User: The target is a LexA family transcriptional regulator from Bacteroidota.

Target sequence: MSYFKLNLKTLRKHKSLSQSALSDELSLTRSTLSAYENGSAEPNFKTLMRISDFFKVNIDRLLRQDMSKLTDLELKKIEEGYDVDLRGKHLRILATTVDHDNNEQIELVPTEAKAGYTAGYSDPEFISELPRLSLPFLDQNRKHRVFPISGDSMPPIPHGSLVIGEYLDDWSQLNERQPYIVVTREDGIVLKNIVDRVTKDGVLELHSTNPEYESYEVHIKDVLEIWRFVHFISKDIPDHNLNNAELSKQVSLLQRDVRKLMDKEK

Starting minibinder sequence: MRVVFSPAAIEIEGIDGEPLYLFILSSFDEISFVLLNPDGDWFEVSVPRSTPLDEILEALAEGMLEFYRRRRR

Backbone model:
């Protein structure tokens, strides 16, 4: 069984072509094209190659992947040649809620949802059920999400930290000078520095800032999402001997002193 | 519409009973402090990670002063 008839229709509609228009482009009659789309006929190999060339979709994908489940963005990326993981680019559909105009509400992946995220990241219902943070100080033109990070592989970031990530839609922009949240099939959500080896041998090399951890490779097809590290959120001032309650007291005292100064300025 | 309280923020008792929400946002090089009120008005102070606590508190005080001055008009 192949997905050819479904994919042909999907690709035609993506280009906004009628059956007549597409049949003209492929040197087919409209009735022949209609038969391909309803499954009453199949193209010969020459015709299949012309279809593959016209849509810029390799024959393996045209026959074996259900492309009717892809978004318009994913289809556009396939047309641009992003259908091979070895090129170091990966288009990912960012699942997000259809919501009001409030760009200040950012999804938080809580610790209990961490294990399910690798299956749920592309499911709008899963994403819509995540708790949200109101972080109005972040750049509203960029998509952010907050992730729990486990382990001690990335000092100074403590185990269990919440990390703010900025969505990376073009993986060719990876650089070695900043860390990333990487969502992988096997290891889930991790925070690492990345050495991009995709054009050489199809992998990302993941490095820890903790020297006790060895670097390792992840094949690009096993990478689900990449988010640029922005901040980690702390409950205490890092590297200081001051807990939450003491910090709250100090800030409250500052507020009183500032109010007094403001009152004197009148 | 008021800002939804975040579990990641430290709630601080403000003057006249109005709460303030403090986020401590760290990077590898800097610490940023963001204070916001329930109405969503906020200010941010960033310092190098090595900054002593007394200098952090001074920077926060300066930021608070500027923040309240802006709201007076």
């Amino acid at each position: 069984m192949s997905y050819f008839k479904l994919n042909l229709k999907t690709l035609r509609k993506h280009k906004s072509l009628s059956q007549s228009a597409l049949s003209d482009e492929l040197s087919l009659t409209r009735s022949t094209l209609s038969a391909y789309e309803n499954g009453s006929a199949e193209p010969n190999f020459k015709t299949l190659m012309r279809i593959s060339d016209f849509f810029k979709v390799n024959i393996d994908r045209l026959l074996r992947q259900d492309m009717s489940k892809l978004t318009d963005l994913e289809l556009k990326k396939i047309e641009e040649g992003y259908d091979v993981d070895l090129r170091g680019k990966h288009l990912r559909i960012l699942a997000t809620t259809v919501d009001h105009d409030n760009n200040e509400q950012i999804e938080l992946v809580p610790t209990e949802a961490k294990a399910g995220y690798t299956a749920g990241y592309s499911d709008p219902e899963f994403i819509s059920e995540l708790p949200r943070l109101s972080l109005p100080f972040l750049d509203q033109n960029r998509k952010h999400r907050v992730f729990p990070i486990s382990g001690d592989s990335m000092p100074p970031i403590p185990h269990g930290s919440l990390v703010i990530g900025e969505y990376l839609d073009d993986w060719s922009q990876l650089n070695e000078r900043q860390p990333y949240i990487v969502v992988t099939r096997e290891d889930g959500i991790v925070l690492k520095n990345i050495v991009d080896r995709v054009t050489k041998d199809g992998v990302l090399e993941l490095h820890s800032t903790n020297p006790e951890y060895e670097s390792y490779e992840v094949h690009i097809k096993d990478v689900l999402e990449i988010w640029r590290f922005v901040h980690f959120i702390s409950k205490d001032i890092p590297d200081h001997n001051l807990n939450n309650a003491e910090l709250s007291k100090q800030v409250s005292l500052l507020q009183r002193d500032v109010r007094k100064l403001m009152d004197k300025e009148k | 519409m008021r800002v939804v309280f975040s579990p990641a923020a430290i709630e601080i008792e403000g003057i006249d009973g109005e709460p303030l929400y403090l986020f401590i946002l760290s990077s590898f090089d800097e610490i940023s402090f963001v204070l916001l009120n329930p109405d969503g008005d906020w200010f941010e102070v960033s310092v190098p990670r090595s900054t002593p606590l007394d200098e952090i508190l001074e920077a926060l005080a300066e930021g608070m002063l500027e923040f309240y001055r802006r709201r007076r008009r």

The structures and binding changes discussed here are computed for each variant, not measured.

The first trial takes the starting design as the template. Tighter or looser predicted binding after F23Y, T51I and R69Y?

Model: Neither, really, so the template stays. The binder's Tyr23 lies against target Leu135 and Phe137 as Phe23 did, and Ile51 keeps the backbone hydrogen bond to target His240. Tyr69 still touches target Met262, while the old salt bridge to Glu265 becomes a hydrogen bond. Binder Pro7 loses its backbone hydrogen bond to target Lys235.

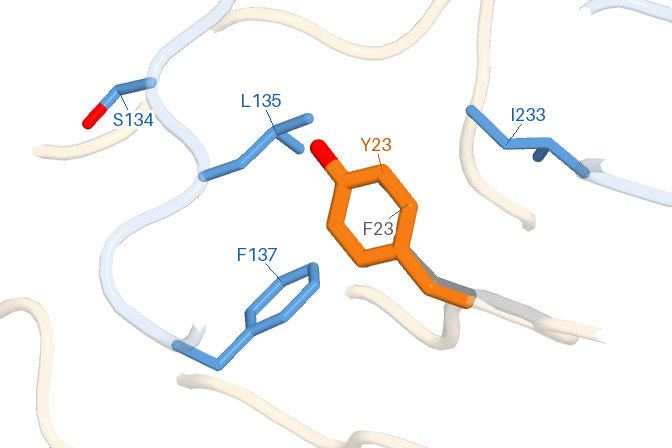
F23Y beside target Leu135 and Phe137, with the old side chain gray, the new one orange and target residues blue. Dashes in these pictures mark polar contacts in a single prediction; only those that persist from model to model count as bonds in the text.

User: Do I15T, I24H and F28W improve the predicted affinity?

Model: No, predicted affinity drops. In the template, Ile15 contacts target Gln255 and Arg259, Ile24 pairs its backbone with target Ser234 and nestles against Ile237 and Leu247, and Phe28 fits against target Pro156, Ile157, Pro179 and Phe229. Added polarity or bulk may disturb these sites, but the variant cannot be placed reliably and no single replacement can be blamed.

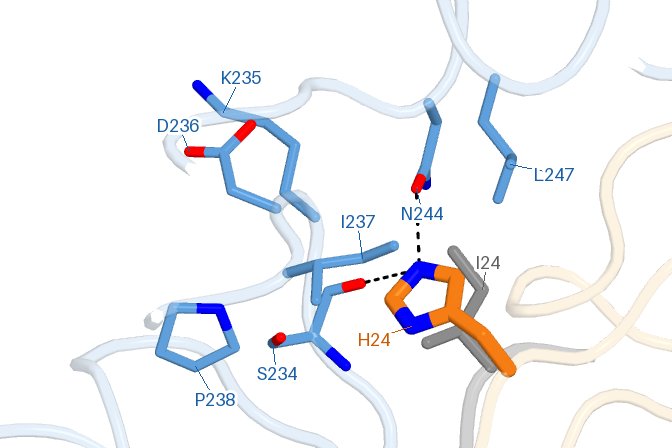
I24H among target residues including Ser234, Ile237 and Leu247.

User: Are L35F, P52S and Y68E expected to undermine what the template already does well?

Model: No, the variant keeps pace in the prediction, though it is not adopted. Binder Phe35 meets target Val251 as the leucine did, and loop position 52 still only grazes target His240. On the binder's helix, Glu68 gives up the tyrosine's hydrogen bond to target Gln255 and rests against Val258 and Met262, so that bond appears dispensable here.

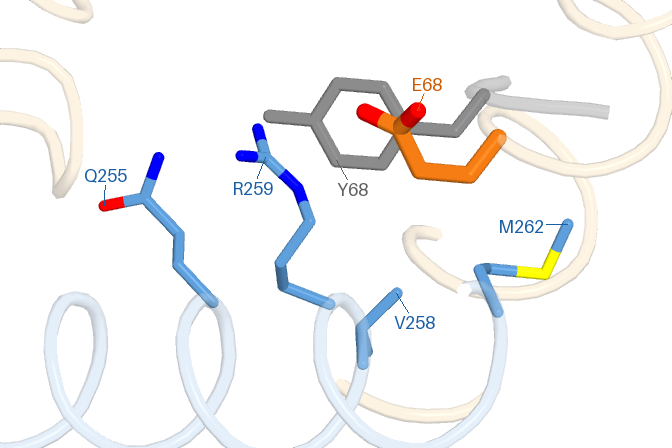
Y68E with target Gln255, Val258, Arg259 and Met262.

User: Does S32T leave the computed affinity intact?

Model: Yes, computed affinity is intact, and the template is unchanged. Serine and threonine at this strand position both just brush target His231, so the extra methyl group probably has little to act on. Contacts shift elsewhere without a net benefit.

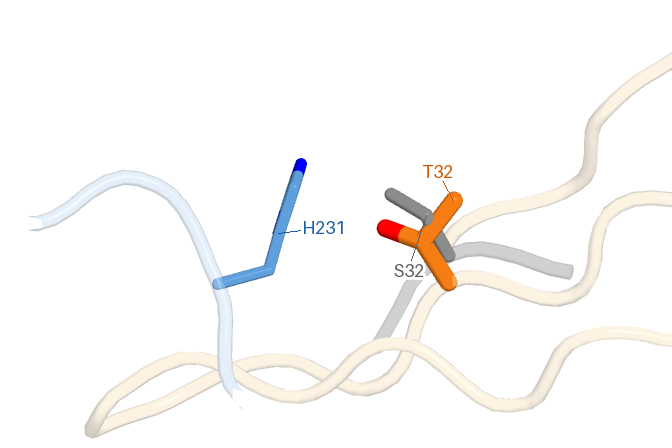
S32T next to target His231.

User: Is binding modelled as tighter or looser after V4G, I10L and W42R?

Model: It is modelled as looser. The template's Val4 is peripheral, but its Ile10 leans on target Lys235 and Asn244, and its Trp42 covers target Pro136 and Phe137. Charged arginine is plausibly a poor substitute for a broad ring on that nonpolar patch. With three replacements and no trustworthy bound structure, that remains an inference.

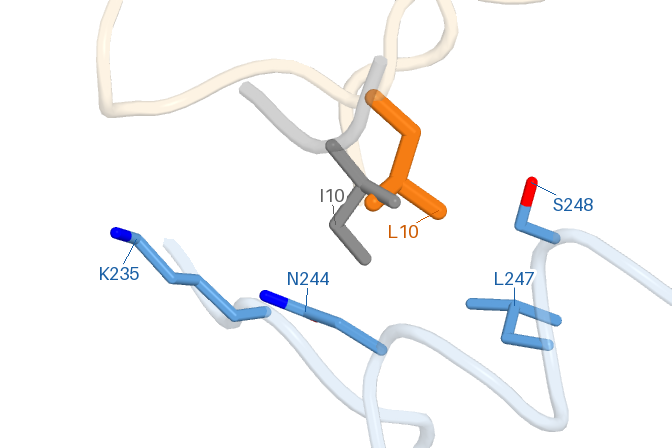
I10L near target Lys235, Asn244, Leu247 and Ser248.

User: Does predicted affinity improve with V4W, S26L and L36G?

Model: No, it is predicted to fall. The template's Ser26 pairs backbone to backbone with target Phe232, and its Leu36 touches target Pro136. Glycine removes that leucine side chain and tends to destabilize strands, while the larger residues at binder positions 4 and 26 may crowd their surroundings. The variant's placement is too uncertain to separate these possibilities.

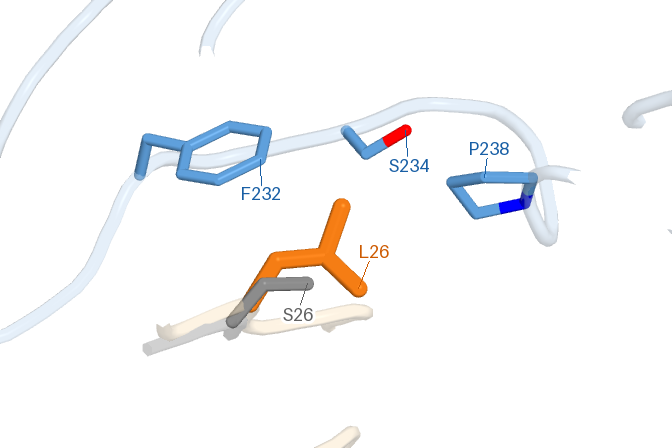
S26L alongside target Phe232, Ser234 and Pro238.

User: Does L57M undermine the template's modelled binding?

Model: No, modelled binding keeps pace, and Leu57 stays in the template. The leucine contacts Leu254 on the target's helix, whereas the more flexible methionine reaches Gln250, a turn away. Binder Glu13 and Leu20 also pick up contacts with target Gln255, with no overall gain.

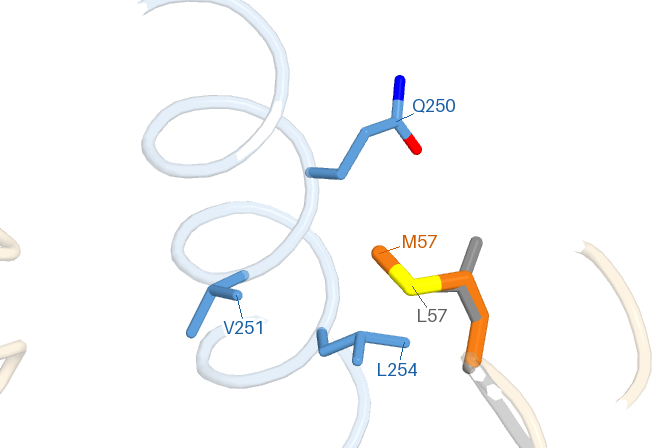
L57M facing target Gln250, Val251 and Leu254.

User: Is the expected affinity intact after V3Q?

Model: Yes, it is expected to hold, and the template remains the starting design. Binder Val3 sits in a loop that skims target Ser134. Glutamine skims target Gln105 as well, but engages neither firmly, which may be why it matters so little.

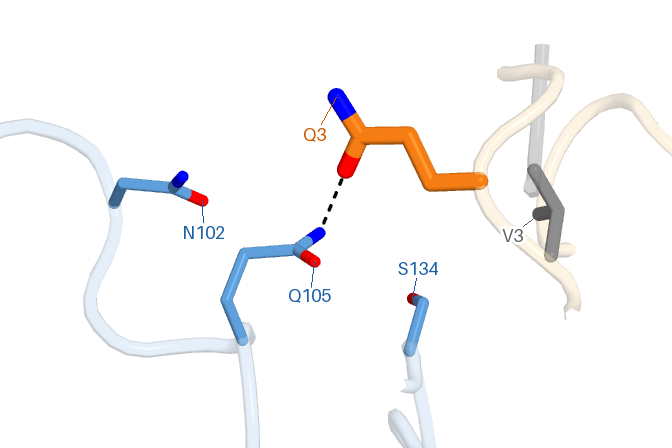
V3Q near target Asn102, Gln105 and Ser134, with the old binder overlaid on the new pose.

User: Tighter or looser predicted binding after I24Y, L60S and L65F?

Model: Far looser, by the prediction. Tyrosine puts a large ring where binder Ile24 fits against target Ile237 and Leu247. Phenylalanine enlarges binder position 65, where leucine meets target Val258, Leu261 and Met262. Binder Leu60 hardly reaches target Leu254, but serine could weaken the binder's own helix. Strand and helix may therefore suffer together, although there is no dependable structure to show it.

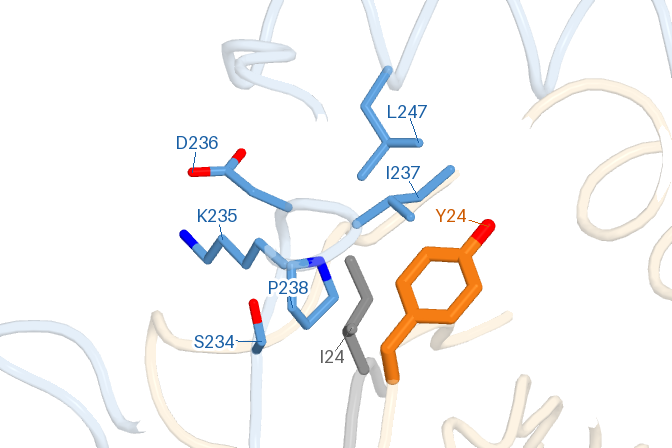
I24Y with target Ser234, Asp236, Ile237 and Leu247.

User: Does the trial with S6A, L22I and I24F improve computed affinity?

Model: No, computed affinity drops, and the new contacts are uncertain. In the template, Ser6 only grazes target Leu133, while Leu22 and Ile24 both touch target Leu247. Histidine, tyrosine and phenylalanine at binder position 24 all appear in poorer designs, suggesting that the site prefers a compact aliphatic side chain. Each comes with other replacements, however, so the case is not isolated.

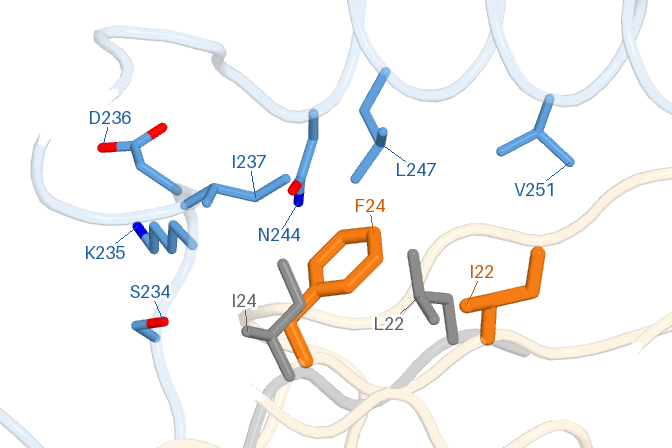
I24F and L22I near target Ser234, Ile237, Leu247 and Val251.

User: Is A8L predicted to undermine what the template does well?

Model: No, it is predicted to build on it, and this variant becomes the template. The binder's loop residue Ala8 touches only target Ile233. Leucine keeps that contact and extends to target Leu108 and Leu133, so the gain probably comes from covering more nonpolar surface. Elsewhere, binder Glu13 gains a backbone hydrogen bond to target Gln255, and binder Arg72 a salt bridge to target Asp263.

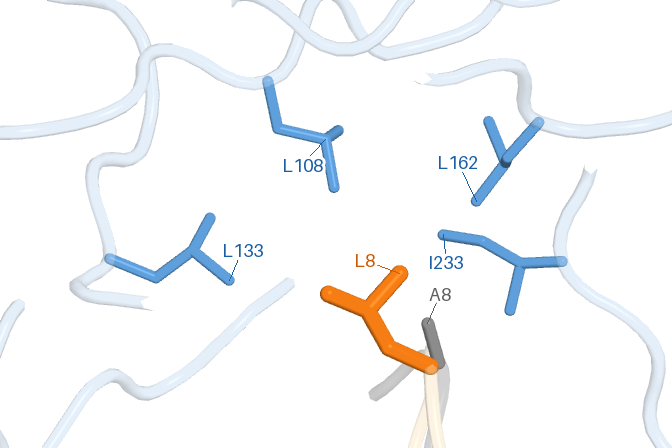
A8L with target Leu108, Leu133, Leu162 and Ile233, the old binder superimposed on the new pose.

User: Does A61K leave this template's modelled affinity intact?

Model: Yes, modelled affinity is intact, but the replacement is not carried forward. Ala61 on the binder's helix scarcely reaches target Leu254 and Val258. Lysine lies against Leu254, presumably using the hydrocarbon part of its side chain. Binder Leu25 gains contact with target Ile233, while the salt bridge from binder Arg72 to target Asp263 disappears.

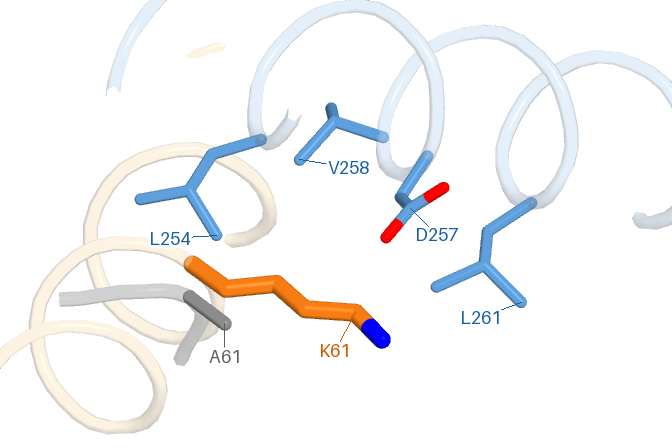
A61K opposite target Leu254, Asp257, Val258 and Leu261.

User: Is binding expected to be tighter or looser after I15F?

Model: Neither, really, so the template keeps Ile15. Both side chains at this loop position rest on target Gln255 and Arg259, though the variant lacks the backbone hydrogen bond from this position to Gln255. The site seems to accept a ring without rewarding it.

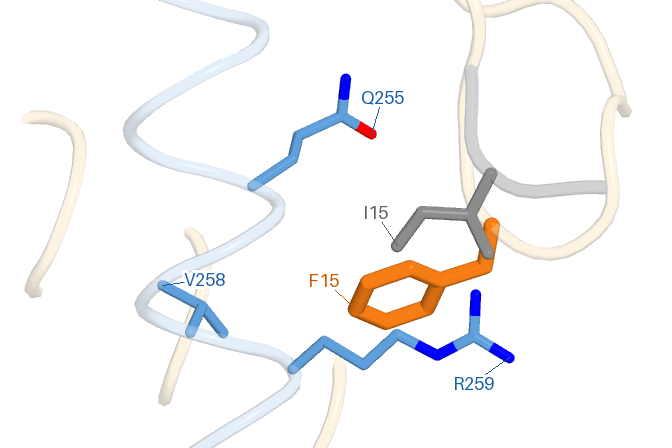
I15F beside target Gln255, Val258 and Arg259.

User: Do P7E, E44R and I56K improve predicted affinity?

Model: Yes, predicted affinity improves greatly, and all three join A8L in the template. Binder Ile56 only brushes target Ile237 and His240, whereas the longer, polar Lys56 hydrogen bonds to His240. Binder Arg44 just reaches target Phe137 and His231, where glutamate has no stable contact, and Glu7 stays as marginal to target Lys235 as the proline.

The binder's N-terminus also engages: Met1 pairs its backbone with target Arg132, and Val3 settles on target Leu108 and Pro131. Meanwhile, binder Leu8 leaves target Leu133, and binder Ile10 leaves target Lys235 and Asn244. The new hydrogen bond and this rearrangement may both contribute, but the credit cannot go to any one replacement.

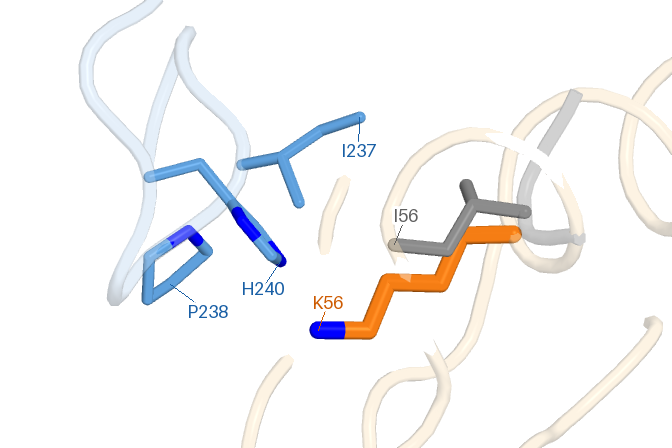
I56K with target Ile237, Pro238 and His240.

User: Does E13K undermine the template's computed binding?

Model: No, computed binding keeps pace, and the template retains Glu13. This strand residue hydrogen bonds to target Gln255 through its backbone, as lysine also does, which probably explains why reversing the charge has little effect.

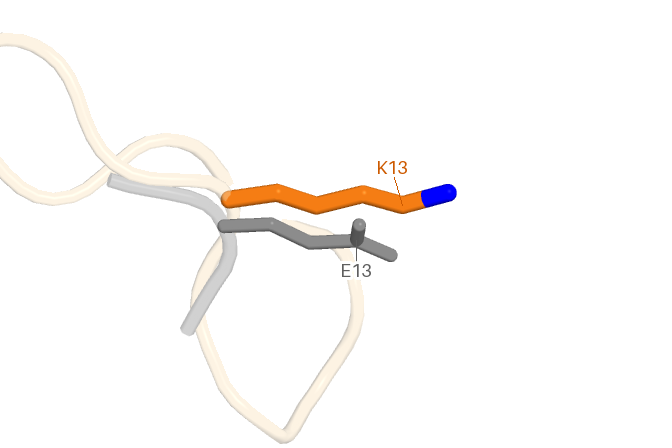
E13K, with no target residue near enough to be drawn.

User: Which design is best overall, and what does this target want from a binder?

Model: The best carries P7E, A8L, E44R and I56K, and is predicted to bind far better than the starting design, with a confidently modelled interface.

Final sequence: MRVVFSELAIEIEGIDGEPLYLFILSSFDEISFVLLNPDGDWFRVSVPRSTPLDEKLEALAEGMLEFYRRRRR

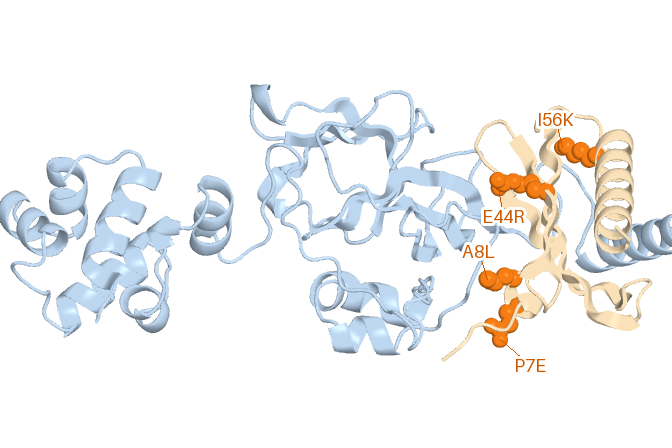
The final complex, with the target pale blue, the binder pale orange and side chains that differ from the start as orange spheres.

The predictions favor backbone pairing surrounded by nonpolar side chains. Binder Ile24 and Ser26 pair with target Ser234 and Phe232, and binder Met1 and Val3 with target Arg132. The binder's Phe23, Leu25, Val34, Leu36 and Trp42 cover the target's Leu135 to Phe137 stretch, and its Phe28 supplies a ring for the patch around target Pro156 and Phe229. On the binder's helix, Leu60, Met64, Leu65 and Tyr68 present a largely hydrophobic face to the target's helix from Leu254 to Met262.

At binder position 8, leucine is favored over alanine, reaching target Leu108 as well as Ile233, and it is the only gain traced to a single replacement. Long, basic side chains supply polar links: binder Arg49 to target Asp239, Arg69 to target Glu265, and Lys56 to target His240. Lys56 is best kept with Glu7 and Arg44, since they are favored as a set.

The predictions argue against rings at binder position 24 and, more tentatively, against stripping hydrophobic side chains from positions 15, 36, 42 and 60, though all of these warnings rest on combined replacements. Modest changes at binder positions 32 and 57, or lysine at 13 or 61, are tolerated but bring no predicted gain.